Side-chain preferences of a nanobody against a DUF2218 domain

The site on this DUF2218 domain-containing protein from Terasakiella pusilla mixes aromatic and aliphatic side chains with acids, bases and histidine, mostly on helices. A binder must cover the nonpolar surface while satisfying the polar groups beside it. Every structure and binding effect here comes from computation, not experiment.

Target: MIGCHAIVKTEQASKYLQQLCKHFSHKIEVEYTPTAGLIKFPPAFCELKATPDSLTFYFETESTENQKVYQDVLESHLVRFAHKETLSFVWKEGAV

Starting nanobody: EVQLVESGGGLVQAGGSLRLSCVASGITLEDSWMAWYRQPPGNERDWVATIADDTIKYADSVKGRFTVSRDNAKNTLYLQMNSLEPEDTATYYCWDVFRNIWGQGTLVTVSS

The two are predicted to dock like this:
Amino acid sequence: MIGCHAIVKTEQASKYLQQLCKHFSHKIEVEYTPTAGLIKFPPAFCELKATPDSLTFYFETESTENQKVYQDVLESHLVRFAHKETLSFVWKEGAV
Amino acid sequence: EVQLVESGGGLVQAGGSLRLSCVASGITLEDSWMAWYRQPPGNERDWVATIADDTIKYADSVKGRFTVSRDNAKNTLYLQMNSLEPEDTATYYCWDVFRNIWGQGTLVTVSS
């Protein structure tokens, strides 16, 4: 399993976390609170953490090639939720 | 039982076209995230394209030449490959992300 993460600066982190987790919970196993989330894509998973000024994503995936699918889909969903602000994603390898 | 079966591979000359199919049974493709990957001979499996909800993305090396689509009535995912190059030679796989199921692959050989 290989990790990657992104830290997204936003004052709406908890709102986006809950929107994303609620959206995926209709299709796959998701656990979340206003400040923490876990989206499962066995054997991969995504952890989310919200603070007042940031939303952090951490993926563990089977390969770096598979990370691309998760990153692209996650980004496009957040962009749709956050159409009133521009979010910046910089994916880095490893844990936060 | 859930299965993905790729077909449509074969030998084609550079500049030619092929359409690959990925037929699903036991699941509904519309409900999942789907992707195409390829494995060139002696190399790692590389990402080609994603279709997930209303997200469609392509690898830079195939942009403008390949198109992913699906036919929900036939429960089939397609990859239309145009302007093929020898570097496109690979075994092509479809991947159901939510269920972590891969097809067996279909071989595409592009001759110069």

Numbering is sequential along each chain, not by an antibody scheme. Each mutant is made from and compared with the working design, the best so far, and all mutated positions belong to the binder.

(1) The variant with D to P at position 31 (CDR1), D to S at 53 and D to F at 54 (both CDR2) shows a large predicted loss in affinity. It cannot be placed reliably on the target. The mutations remove D53's salt bridge to target K27 and hydrogen bond to target H77, along with marginal contacts from D31 and D54, and their effects cannot be separated.

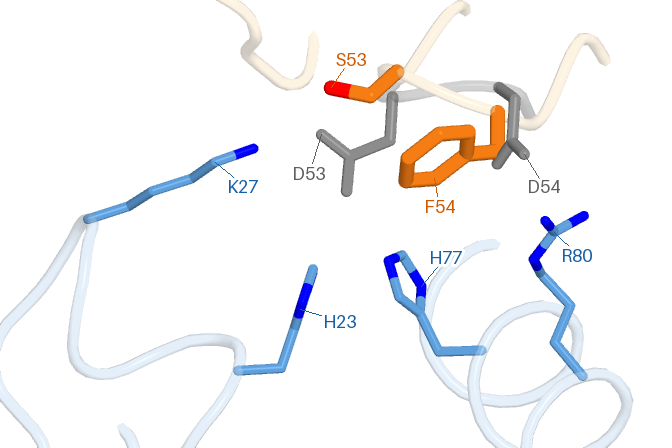
D to S at 53 and D to F at 54, overlaid on the earlier pose, with old side chains gray, new ones orange and target H23, K27, H77 and R80 blue. Each close-up shows one of several predicted models, with close polar atoms joined by dashes; the discussion ignores those that don't recur across predictions.

(2) If D to A at position 53 is made alone, binding is likely to be far poorer. No dependable pose emerges. A methyl group cannot replace the bonds to target K27 and H77, which suggests that this design relies on them.

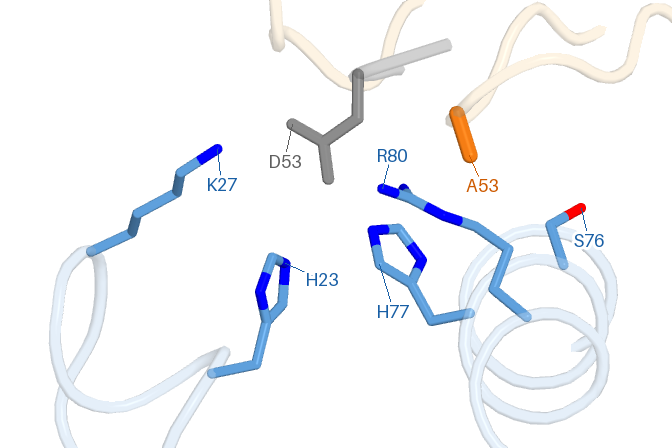
D to A at 53, with target K27, S76, H77 and R80.

(3) The mutant with D to T at position 54 is expected to bind less avidly than the working design. Both side chains only graze target R80, so contacts do not explain the loss, though weaker long-range attraction to the arginine might.

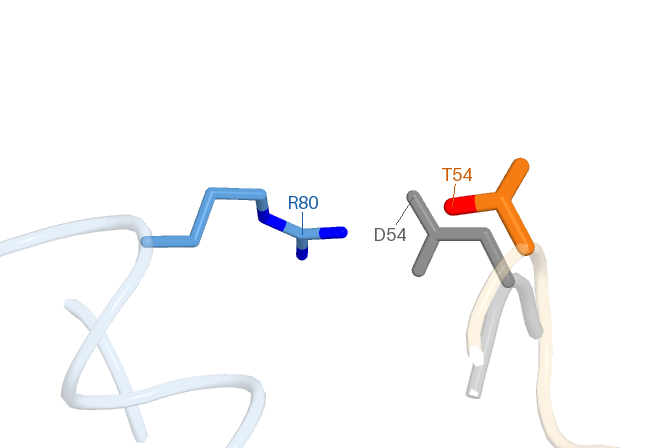
D to T at 54, with target R80.

(4) Introduced into this binder, D to K at position 53 is a large predicted setback. The pose becomes uncertain, plausibly because a positive charge replaces the acid paired with target K27.

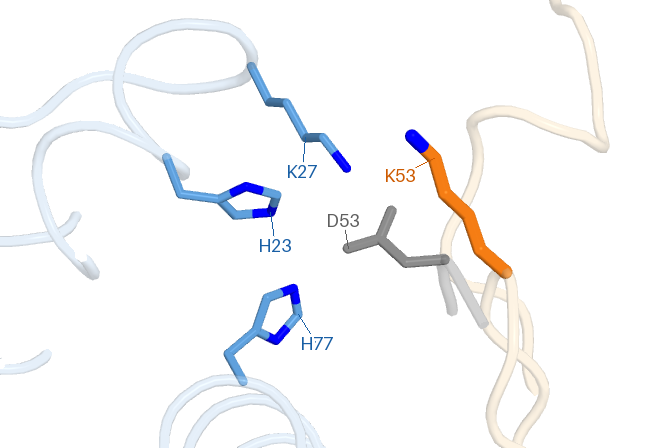
D to K at 53, with target H23, K27 and H77.

(5) Against the working design, D to Y at position 53 with F to V at 98 (CDR3) is predicted to be much weaker. No reliable complex results. Position 53 loses its charge, while 98 loses the ring lying against target K27, I28 and F41; either could be responsible.

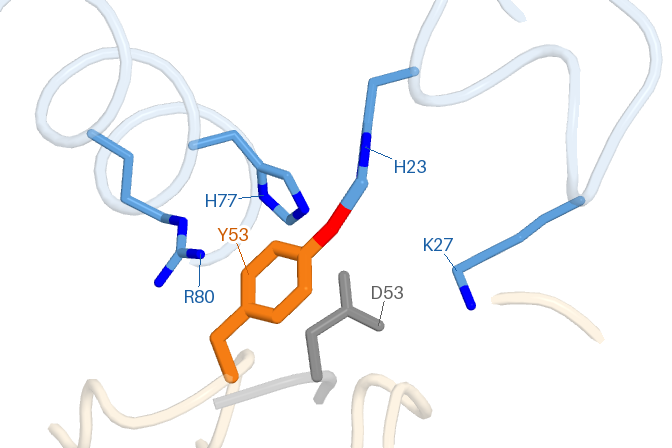
D to Y at 53, with target H23, K27, H77 and R80.

(6) The variant with D to I at position 53 shows a large computed loss in affinity. Its placement is again unresolved. Nonpolar bulk apparently cannot substitute for the polar bonds to target K27 and H77.

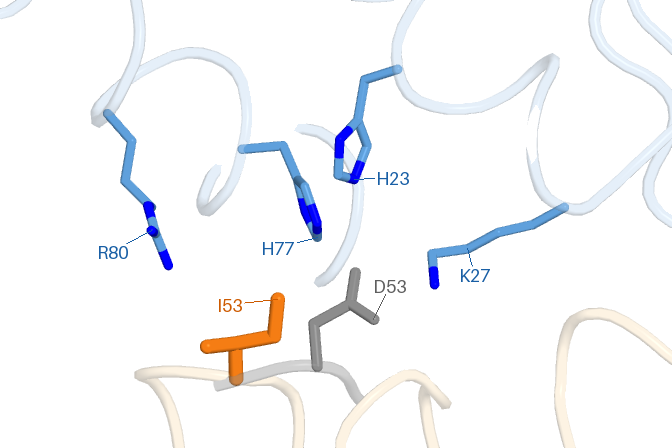
D to I at 53, with target H23, K27, H77 and R80.

(7) If T to W at position 55 and K to R at 57 (both CDR2) are made, binding is likely to be far poorer. W55 spreads over target D72, V73 and S76, and R57 adds a salt bridge to D72. However, the hydrogen bond from 55 to target S76 disappears, and D53 stops resting against target H77. The bulky indole may displace the loop, though it is not tested alone.

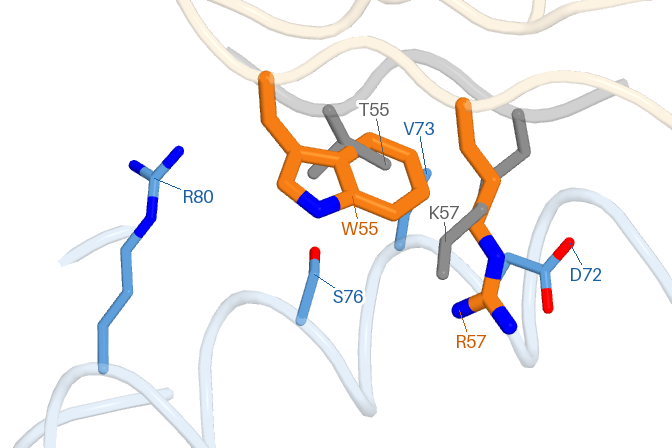
T to W at 55 and K to R at 57, with target D72, V73 and S76.

(8) The mutant with D to N at position 53 is expected to bind far less avidly. The amide keeps the hydrogen bond to target H77 but loses the salt bridge to K27, and small gains elsewhere do not compensate. Since the shape hardly changes, charge appears to be what this design needs here.

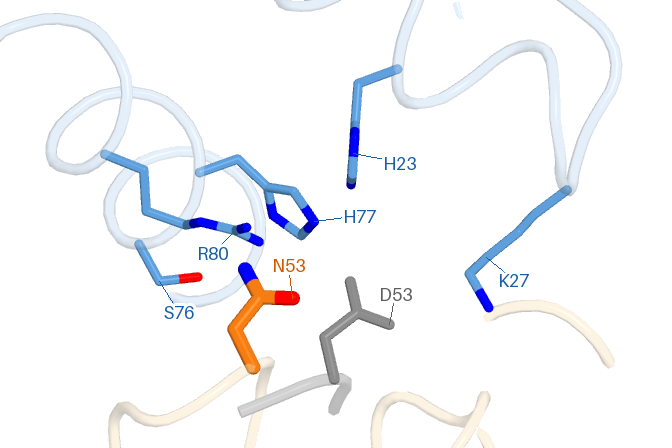
D to N at 53, with target K27, S76, H77 and R80.

(9) Introduced into this binder, W to D at position 33 (CDR1) is a predicted improvement, and it enters the working design. The indole lay against target F24, F41 and V73; the aspartate keeps V73 and hydrogen-bonds to H77, while D53 gives up its bonds to target K27 and H77. Binder A35 now reaches target V69, and binder T50 hydrogen-bonds to target D72. The smaller residue may let the binder settle closer to this helix.

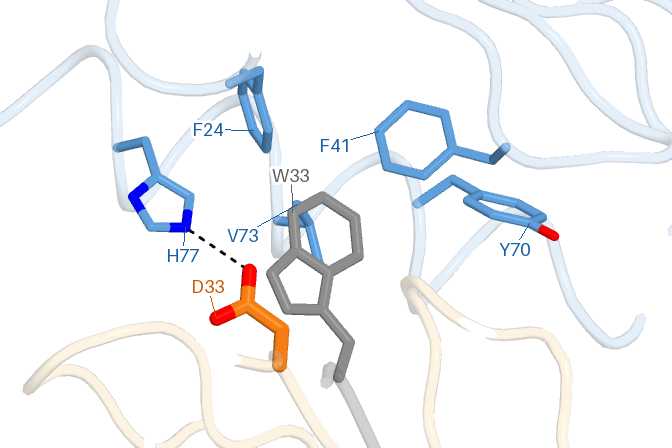
W to D at 33, with target F24, F41, V73 and H77.

(10) Against the new working design, D to F at position 33 with D to M at 54 is predicted to be much weaker. F33 reaches target F24 and K27 but cannot hydrogen-bond to H77, and M54 only brushes target R80. D53 regains its original bonds, while T50 and A52 lose target D72 and V73, suggesting a return toward the starting arrangement.

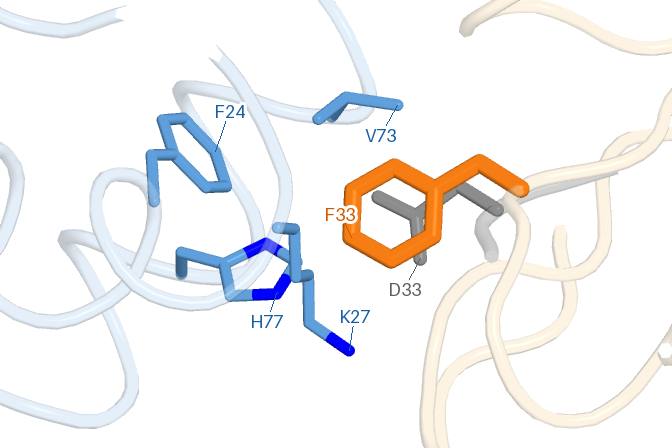
D to F at 33, with target F24, K27, V73 and H77.

(11) The variant with D to W at position 31 and D to G at 33 shows a large predicted loss in affinity. W31 makes a backbone hydrogen bond to target K27, but G33 holds neither V73 nor H77. D53 recovers its original bonds, while T50 loses target D72 and K57 loses a salt bridge to target E75. Smallness alone may therefore be insufficient at 33, although W31 could share the blame.

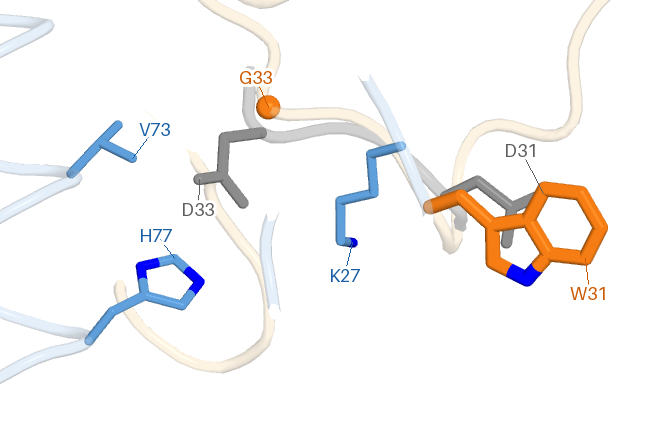
D to W at 31 and D to G at 33, with target K27, V73 and H77.

(12) If D to V at position 33 and V to Y at 97 (CDR3) are made, binding is likely to be far poorer. The model finds no trustworthy pose. Valine cannot hydrogen-bond to target H77, and tyrosine may be too large where V97 meets target V69 and Y70.

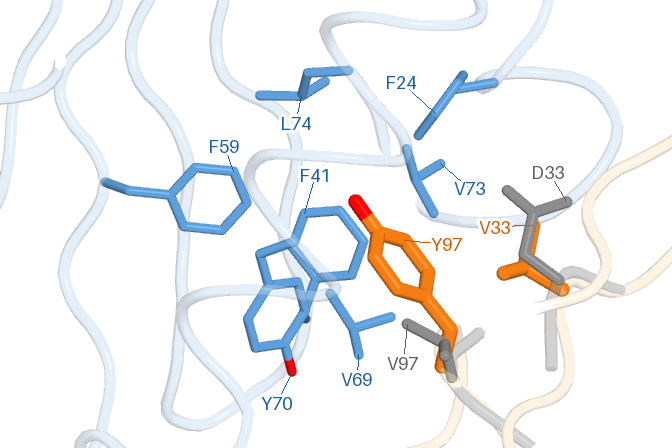
D to V at 33 and V to Y at 97, with target F24, V69, Y70 and V73.

(13) The mutant with T to S at position 55 and K to R at 57 is expected to bind more avidly, and both mutations are kept. S55 hydrogen-bonds to target S76, which T55 by now only touches. R57 retains lysine's salt bridges to target D72 and E75 and lies more fully against E75, despite approaching the positive target K68. Because R57 also occurs in mutant 7, tryptophan is the likelier cause of that loss.

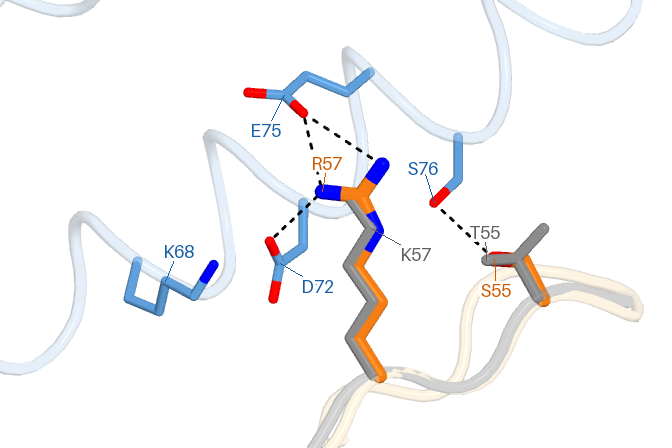
T to S at 55 and K to R at 57, with target K68, D72, E75 and S76.

(14) Introduced together, D to I at position 33, T to R at 50 (CDR2) and D to Y at 53 are a large predicted setback. No reliable pose remains. They replace the side chains that hydrogen-bond to target H77 and D72, and the acid now paired with target R80, so no single cause can be assigned.

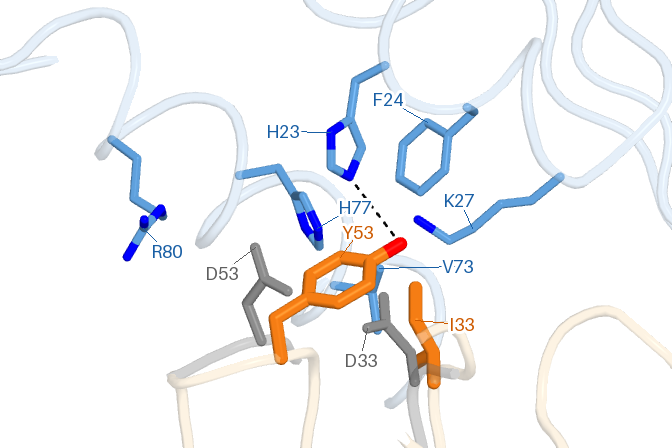
D to I at 33 and D to Y at 53, with target K27, V73, H77 and R80.

(15) Against the working design, S to A at position 32 (CDR1), D to A at 53 and F to L at 98 are together predicted to be stronger, and all are kept. Position 32 stays out of lasting contact, and L98 covers the same target F24, K27, I28 and F41 as the ring did. A53 gives up the salt bridge to target R80 and rests against S76 and H77. Binder W47 gains a backbone hydrogen bond to target E65, while S55 loses its bond to target S76. No mutation can be credited alone, but the alanine that is so costly in mutant 2 is now tolerated, perhaps because D33 has taken over target H77.

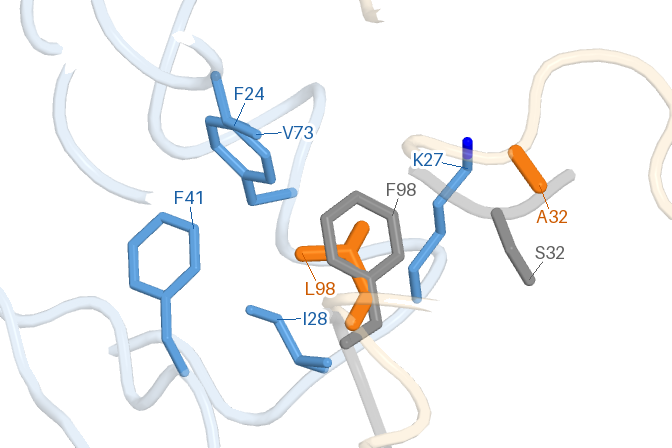
S to A at 32 and F to L at 98, with target F24, K27, I28 and F41.

(16) The variant with A to Q at position 52 (CDR2), W to N at 95 (CDR3) and V to L at 97 shows a large computed loss in affinity. Its pose is undetermined. Glutamine may crowd target V73, and asparagine cannot match the indole's coverage of target N66, V69 and Y70; leucine's part is unknown.

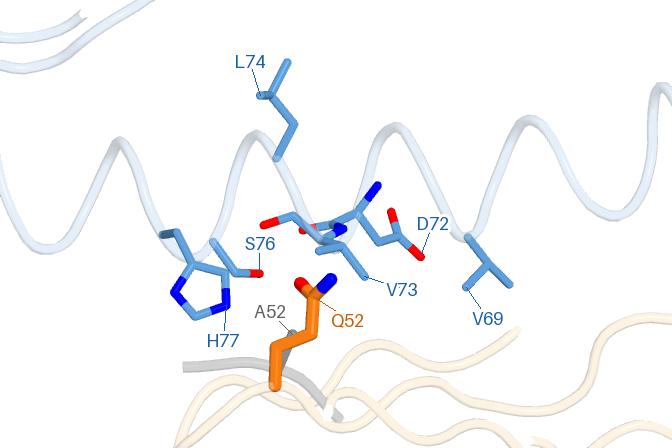
A to Q at 52, overlaid on the earlier pose, with target D72, V73, S76 and H77.

(17) If R to H at position 57 and W to N at 95 are made, binding is likely to be poorer. H57 hydrogen-bonds to target S76 but forfeits the salt bridges to D72 and E75. N95 falls out of contact, and binder Y37 loses target E65. Lost charge pairing and lost nonpolar burial may both contribute.

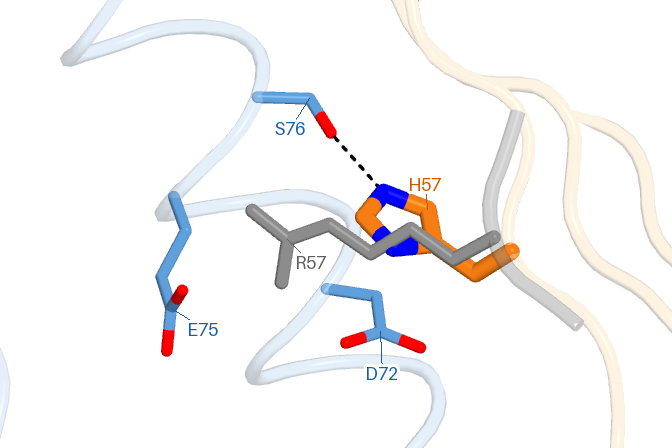
R to H at 57, with target D72, E75 and S76.

(18) The mutant with A to G at position 52 is expected to bind far less avidly. Contact with target V73 vanishes, and binder D33, A35 and W47 lose packing against target H77, V69 and K68, respectively. The methyl group probably fills a small space while restraining the loop.

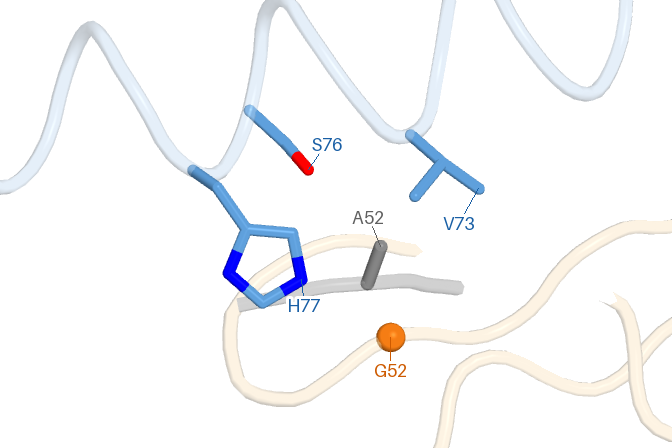
A to G at 52, with target V73, S76 and H77.

(19) Introduced together, D to E at position 33, W to F at 95 and L to Y at 98 are a large predicted setback. E33 keeps the hydrogen bond to target H77 but leaves V73, F95 loses target N66, and Y98 loses target I28 and F41. The binder shifts, forming new backbone hydrogen bonds but breaking those from Y37 to target E65 and D31 to target K27. Conserving chemical class evidently need not conserve fit.

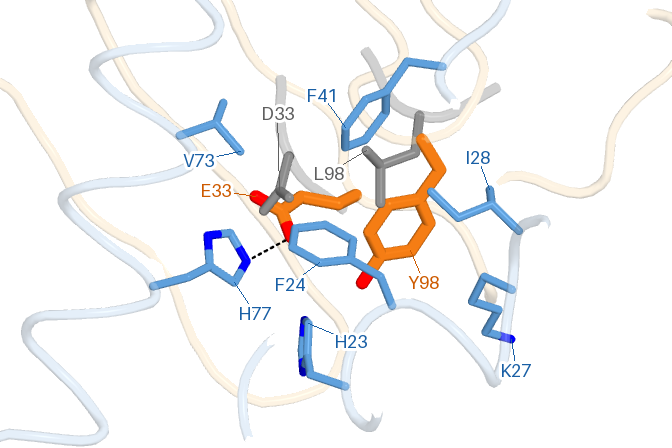
D to E at 33 and L to Y at 98, with target F24, K27, I28, F41, V73 and H77.

The best design is mutant 15, predicted to bind far better than the start through a confidently modelled interface. It carries A32, D33, A53, S55, R57 and L98.

Final nanobody: EVQLVESGGGLVQAGGSLRLSCVASGITLEDADMAWYRQPPGNERDWVATIAADSIRYADSVKGRFTVSRDNAKNTLYLQMNSLEPEDTATYYCWDVLRNIWGQGTLVTVSS

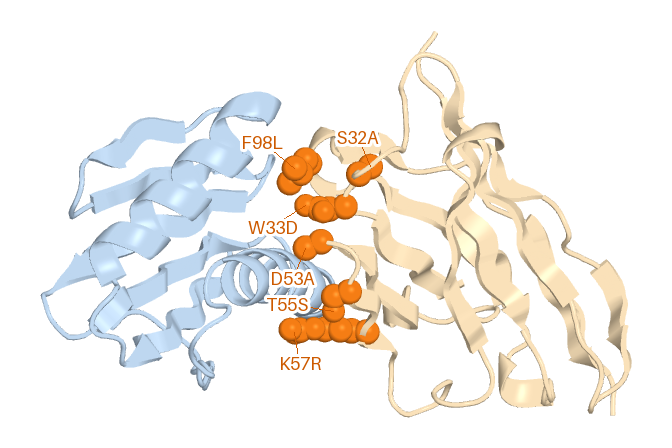
The final complex, with the target pale blue, the binder pale orange and side chains that differ from the start as orange spheres.

The predictions favor a close fit along the target helix from E65 to H77. On the binder, this means a short acid at 33 for target H77, alanine at 52 against V73, threonine at 50 for D72, and a positive side chain at 57 for D72 and E75, with a small residue at 55. Binder W95 and V97 cover target V69 and Y70, L98 covers the patch around target F24, I28 and F41, and framework Y37 and W47 hold the E65 end of the helix.

The predictions disfavor glycine at 52 and threonine in place of the acid at 54. Mutants with added bulk at 52, 55 or 97, or without tryptophan at 95, also fare worse, though always alongside other mutations. Position 53 depends on context: it needs aspartate in the starting design but accepts alanine in the final one, where D33 bonds to target H77.